The target was an Hpt domain-containing protein from the Telluria group.

Its sequence was: MAAPLDPNYRAHLQALGDMFAASVPARMAAIADALAPAGTPPDREQLARLQAALHTVAGSAGSFGFTVLGEQARRLEQAVRGLMNEHGGNMAGWPELLPQIQAYLDWASDNPRATTYLPHD

The starting binder was a nanobody, numbered sequentially here: DVQLVESGGGLVQAGGSLRLSCAASGFTFSKRPMYWGRQAPGKGREWVSFITSIGALAAYASSVKGRFTISRDNAKNTLYLQMNNLKPEDTALYYCAKGDDSGGTFRYSWGQGTQVTVSS

Predicted structure:
């Protein structure tokens, strides 16, 4: 006989997702901290901190069912890694990447469970 | 030891304003992003706002955008929340927090809270 799904078990799964959702603003703040004040392209240390903060979200969000949150973090992480690997420290892609990260931060803080990524532009 | 002490709550009529403060000690305040959260009667704690360690960026829950402003004074180790155009739905215990990701498990460290009550 398969035991019926315990209502407390569903409540525990919901609570784990709620705890992850509650951590999302803190994870966005860590990404935002890595952006540093505007005006100059980031140095390698700033890019590494940014990549690590994005990586943490990309690596964990899917496990809690926040698939779109995690996929967008991974896309942005890969773009940051690409800049870190450019010859001569070429940051020509940074002006286009920065607004994408900012749009993700706004979207994610408000809608971490959303199944569609619809930032402006 | 980490201490976060909120103040500035009170009773205010709808449409009014309050400014909350959070005095922080026991950690390097200027190197940490900081957060406000709140818990209304009968509800779970919800995130309200964060501000980056140097104050360069802030974000807000949609329910408070345009009405609340988070700020910080790193010289005074103090976090602020300016609340304007208050609504009865803003009635809650308001907490400041810092994040702690030690040991691979993320947790907020919350203060004791300050009560905000908005009458209609």
């Amino acid at each position: 006989m398969a035991a019926p799904l315990d209502p407390n078990y569903r409540a525990h799964l919901q609570a784990l997702g709620d705890m992850f959702a509650a951590s999302v603003p803190a994870r966005m703040a860590a990404i935002a901290d890595a952006l540093a004040p505007a005006g100059t392209p980031p140095d390698r240390e700033q890019l590494a901190r940014l990549q690590a903060a994005l990586h943490t979200v990309a690596g964990s969000a899917g496990s809690f069912g926040f698939t779109v949150l995690g996929e967008q973090a991974r896309r942005l992480e890969q773009a940051v890694r690409g800049l870190m690997n450019e010859h001569g420290g070429n940051m020509a892609g940074w002006p286009e990447l920065l607004p994408q990260i900012q749009a993700y931060l706004d979207w994610a803080s408000d809608n971490p469970r959303a199944t569609t990524y619809l930032p402006h532009d | 030891d980490v201490q976060l002490v909120e103040s500035g709550g009170g009773l205010v009529q709808a449409g009014g304003s309050l400014r909350l403060s959070c005095a922080a000690s026991g950690f390097t305040f200027s190197k940490r992003p900081m957060y406000w959260g709140r818990q209304a009667p009968g509800k779970g704690r919800e995130w309200v706002s964060f501000i980056t360690s140097i104050g360069a960026l802030a974000a807000y829950a949609s329910s408070v955008k345009g009405r609340f402003t988070i700020s910080r004074d790193n010289a005074k180790n103090t976090l602020y929340l300016q609340m304007n155009n208050l609504k009865p739905e803003d009635t809650a215990l308001y907490y400041c927090a810092k994040g702690d990701d030690s040991g691979g498990t993320f947790r907020y460290s919350w203060g004791q809270g300050t009560q905000v009550t908005v009458s209609s």

Nothing was measured experimentally; all structures and binding effects are computational predictions.

Bearing L57Y in CDR2, the first design was predicted to bind more strongly than the start. The leucine had rested against target A32 and L35. Tyrosine kept A32, traded L35 for target L105 and hydrogen-bonded to target D106, so its longer reach and hydroxyl probably helped. This became the template, the best design so far and the basis for further mutations.

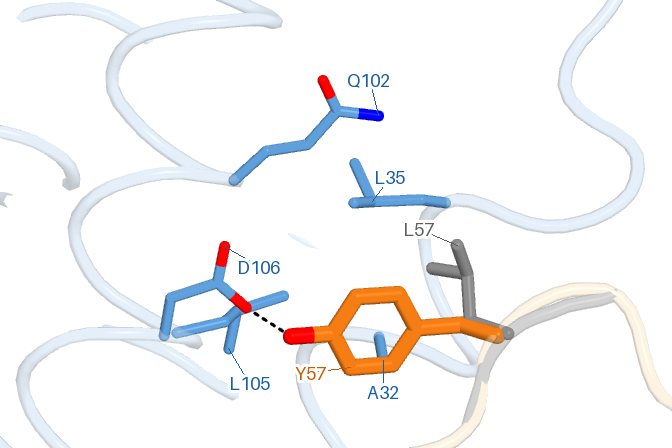
L57Y is shown near target A32, L35, L105 and D106, with the old side chain gray, the new one orange and target residues blue. Here and below, any dashes link polar atoms that lie close in one sampled model; the text counts only contacts that most of the models share.

For the F106L design, predicted binding deteriorated. This CDR3 phenylalanine had lain against target S23 and A26, and the smaller leucine could not be placed reliably. Perhaps that patch needed the breadth of a ring.

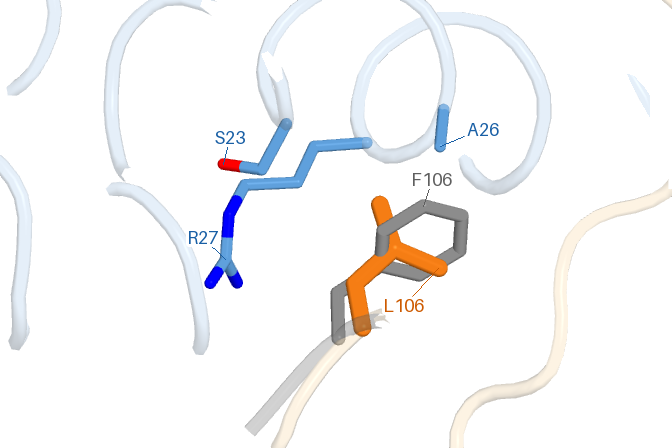
Here is F106L beside target S23, A26 and R27.

Judged against the template, the Y57V design's modelled hold was looser. Its pose was uncertain, but a short valine would presumably lose the tyrosine's reach to target L105, and it had no hydroxyl to offer target D106.

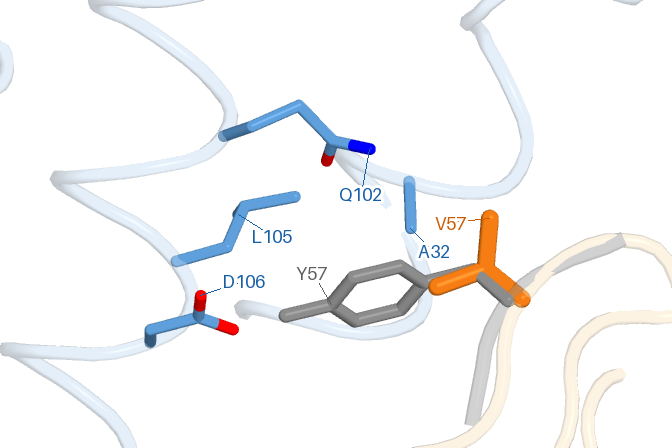
Y57V appears with target A32, Q102, L105 and D106.

Under T52I, in CDR2, the interface was expected to become far weaker. Threonine had fitted against target A32 and D33, while isoleucine gave no dependable pose. A larger, wholly nonpolar side chain may have crowded this spot beside a charged aspartate.

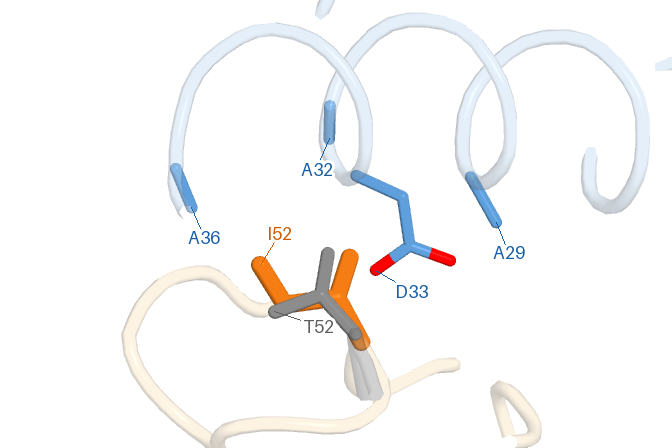
This view shows T52I with target A29, A32, D33 and A36.

The D101R design showed a large loss in computed affinity. This CDR3 aspartate had made no lasting contact with the target, and the arginine variant had no clear pose. The mutation reversed a charge, but the contacts did not explain the loss.

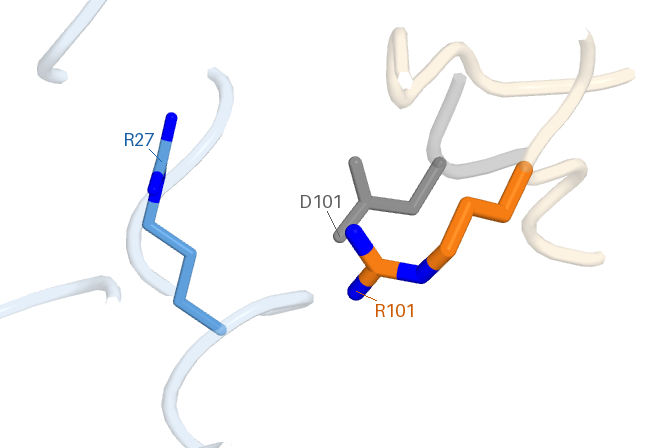
D101R is drawn with target R27.

Bearing Y57D/G104R, the binder was predicted to bind far less strongly, and its placement became uncertain. Aspartate removed the ring that had met target A32 and L105, and could have repelled target D106. In CDR3, G104 had only grazed target R27. This design alone could not separate the two effects.

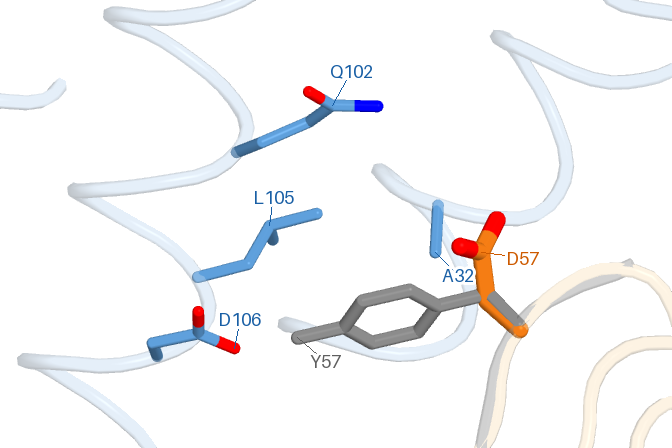
Y57D is laid onto the template's pose, near target A32, L105 and D106.

For G104R alone, predicted binding persisted about unchanged. Where glycine had brushed target R27, arginine found no regular partner. That pointed to Y57D as the likely cause of the preceding loss. The template kept its glycine.

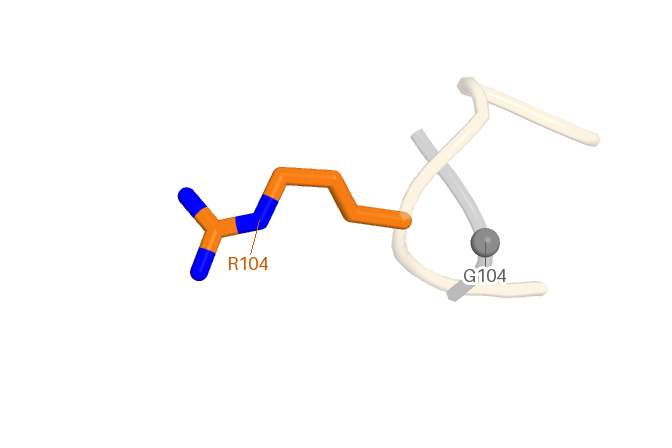
G104R is shown with no target residue near enough to draw.

Compared with the template, the F50I design had a far looser hold in the prediction. This CDR2 ring had covered P25, M28 and A29 on a target helix. Isoleucine left the pose unresolved, suggesting that hydrophobicity was not enough without a broad, flat shape.

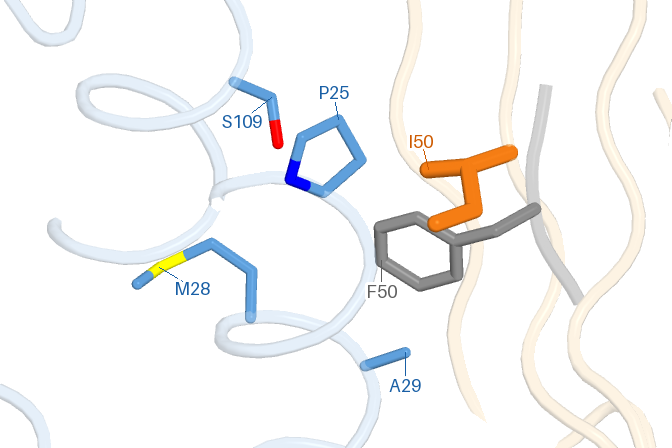
Here is F50I with target P25, M28, A29 and S109.

Under T52Y, the modelled interface became far weaker. No trustworthy pose emerged with tyrosine in the threonine's place against target A32 and D33. As with isoleucine, the likely problem was too little room.

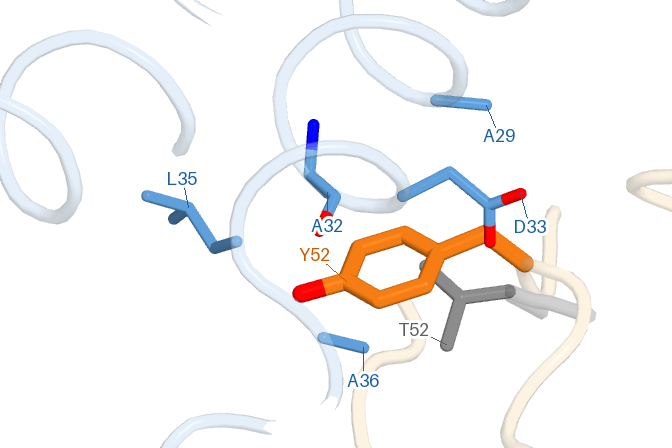
T52Y is superimposed on the template's pose, beside target A29, A32, D33 and A36.

The F50M design came out with a large loss in predicted affinity. Methionine, flexible and unbranched, found no definite seat where the ring had met target P25, M28 and A29. Two different aliphatic replacements now suggested a preference for the aromatic ring.

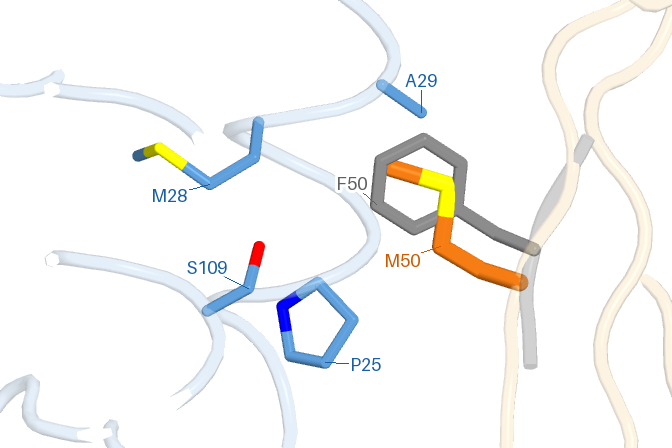
F50M appears beside target P25, M28, A29 and S109.

Bearing T52V, the binder was expected to bind less strongly, though the loss was smaller than with isoleucine or tyrosine. Valine, nearly the shape of threonine, still touched target A32 and D33. The unchanged contacts did not explain the drop, but a hydroxyl may suit the neighbouring aspartate better than a methyl group does.

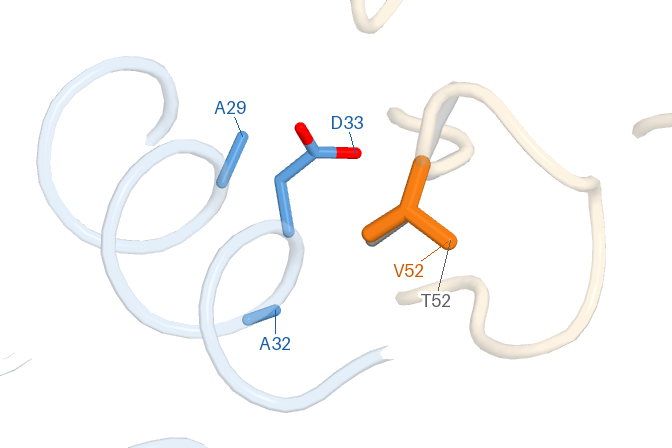
This close-up shows T52V with target A29, A32 and D33.

For the Y108R design, computed binding deteriorated sharply. This CDR3 tyrosine had hydrogen-bonded to the backbone of target A22 and leaned on target A26. Arginine can also donate hydrogen bonds, but it gave no reliable pose, perhaps because it lacked the rigid ring that served both contacts.

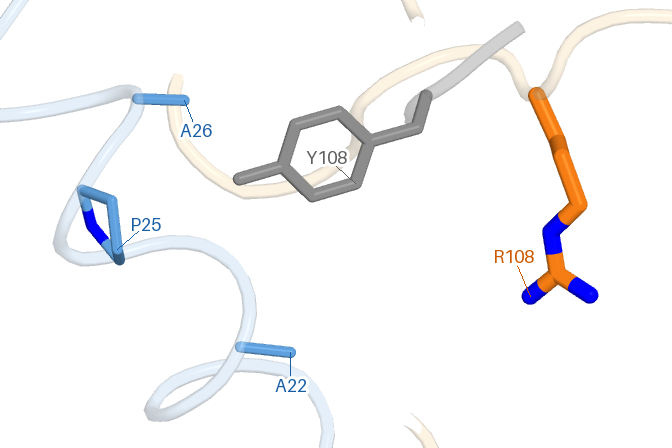
Y108R is laid onto the template's pose, near target A22, P25 and A26.

Judged against the template, which still carried only L57Y, the A59L design's predicted hold was firmer. This CDR2 alanine had scarcely reached target S109, whereas leucine settled against target L105 and D106, probably filling unused space. Binder Y57 gave up those same two residues, touching target L35 and hydrogen-bonding to the backbone of target A36 instead. The template now carried L57Y/A59L.

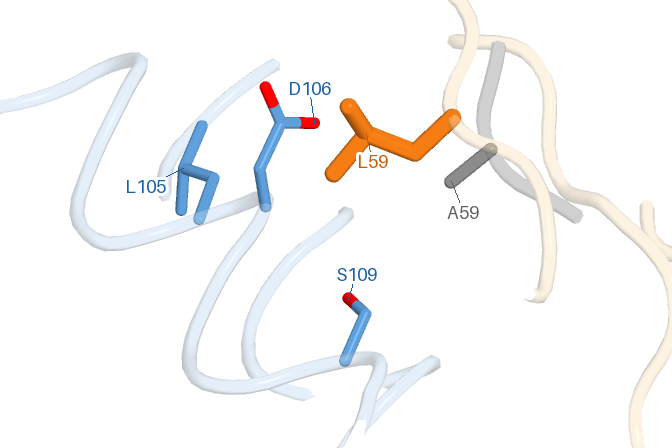
A59L is drawn with target L105, D106 and S109.

Under Y57I/L59A, the interface was predicted to become weaker. Isoleucine kept the contacts with target A32 and L35 but lost the hydrogen bond to target A36, and the restored alanine no longer reached target L105 or D106. Binder I54 gained a contact with target A36, evidently too little to compensate. Either mutation, or both, could have been responsible.

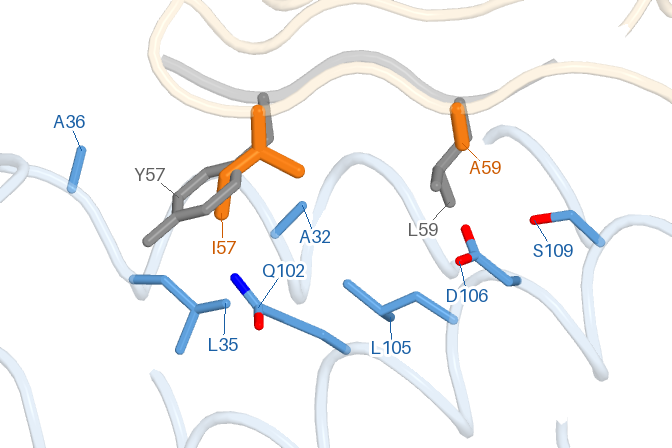
Here is Y57I/L59A among target A32, L35, A36, L105 and D106.

The Y35V design brought a gain in computed affinity. This CDR1 tyrosine had touched target A26 and A29, and valine kept only A26. Elsewhere, binder P33 gained target D33, binder Y108 settled against target A22, and framework W47 hydrogen-bonded to the backbone of target S109. Meanwhile, binder F50 lost target P25, and binder Y57 lost target L35 and A36. Removing bulk may have let the nanobody sit more comfortably overall. Y35V joined the template.

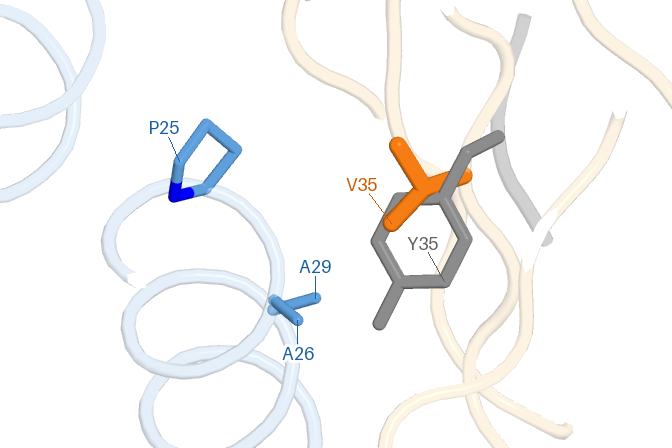
Y35V appears with target P25, A26 and A29.

Bearing F50M on this updated template, the binder was again predicted to bind far less strongly. The ring had by then been lying across target M28, A29 and A32, and methionine once more left the pose in doubt. The need for the ring seemed to outlast the changes around it.

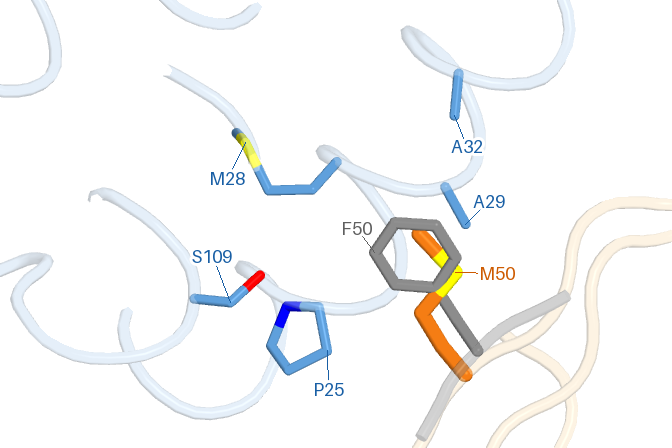
This view shows F50M with target P25, M28, A29 and A32.

For the P33G design, modelled binding deteriorated greatly. This CDR1 proline had pressed against target A29 and D33, and the glycine variant could not be positioned with any certainty. Glycine removed the side chain and probably loosened the loop, and either could have mattered.

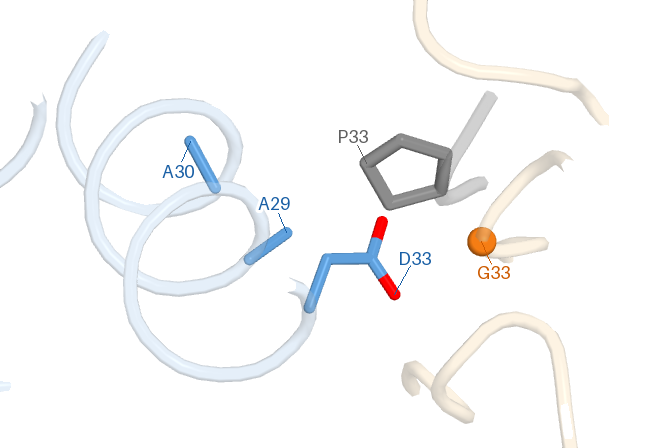
P33G is shown beside target A29, A30 and D33.

Set against the template, the P33I/G99L design's predicted hold was far firmer. Isoleucine kept the proline's contacts with target A29 and D33, while in CDR3 leucine rested on target A26, which glycine had only skimmed. The whole pose shifted. Binder F50 exchanged target M28 for P25 and A26, and binder Y57 regained target L35. Binder V35 left target A26, and binder W47 lost its hydrogen bond to target S109. More nonpolar bulk against the alanine-rich helix plausibly helped, but neither mutation was tried alone. Both were kept.

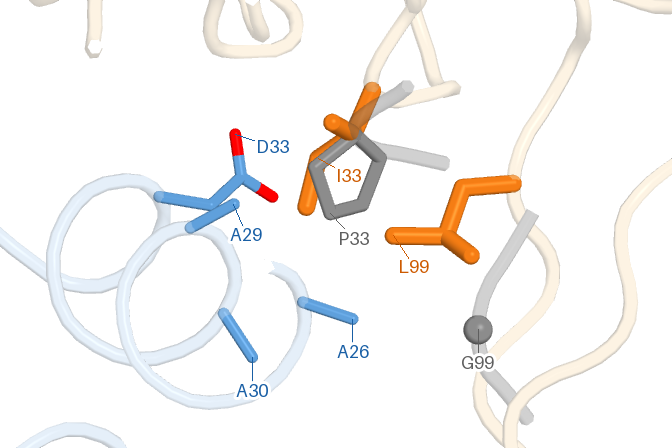
Here is P33I/G99L with target A26, A29, A30 and D33.

That design, P33I/Y35V/L57Y/A59L/G99L, was the best overall, with a confidently modelled interface and far stronger predicted binding than the start.

Its sequence was: DVQLVESGGGLVQAGGSLRLSCAASGFTFSKRIMVWGRQAPGKGREWVSFITSIGAYALYASSVKGRFTISRDNAKNTLYLQMNNLKPEDTALYYCAKLDDSGGTFRYSWGQGTQVTVSS

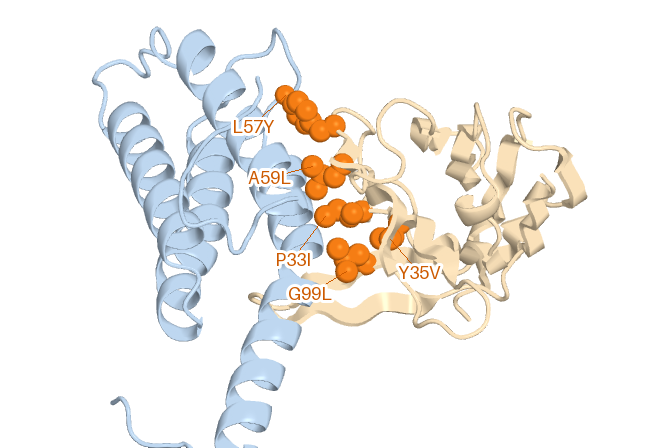
The whole final complex is shown with the target pale blue, the binder pale orange and the side chains that differ from the start as orange spheres.

So what did this target want from a binder? The predictions favored nonpolar side chains over the small helix residues around target P25, A26 and A29. In the best design, that cover came from binder I33, W47, F50, L59, L99 and F106, with L59 now lying against target M28 and A29. Aromatic rings were preferred at binder positions 50 and 106, leucine over alanine at 59, and the smaller valine at 35, while I33 and L99 were supported only as a pair.

Toward the adjoining target loop, the predictions favored a small, polar threonine at binder position 52, beside binder S53 and its hydrogen bonding to target D33. They also favored tyrosine at 57, which in the best design touched target L35 and hydrogen-bonded to the backbone of target A36.

They disfavored aliphatic replacements for the binder's two interface phenylalanines, extra bulk at 52, short or acidic side chains at 57 and glycine at 33. Arginine was also costly at binder positions 101 and 108, even though neither position was among the best design's contacts.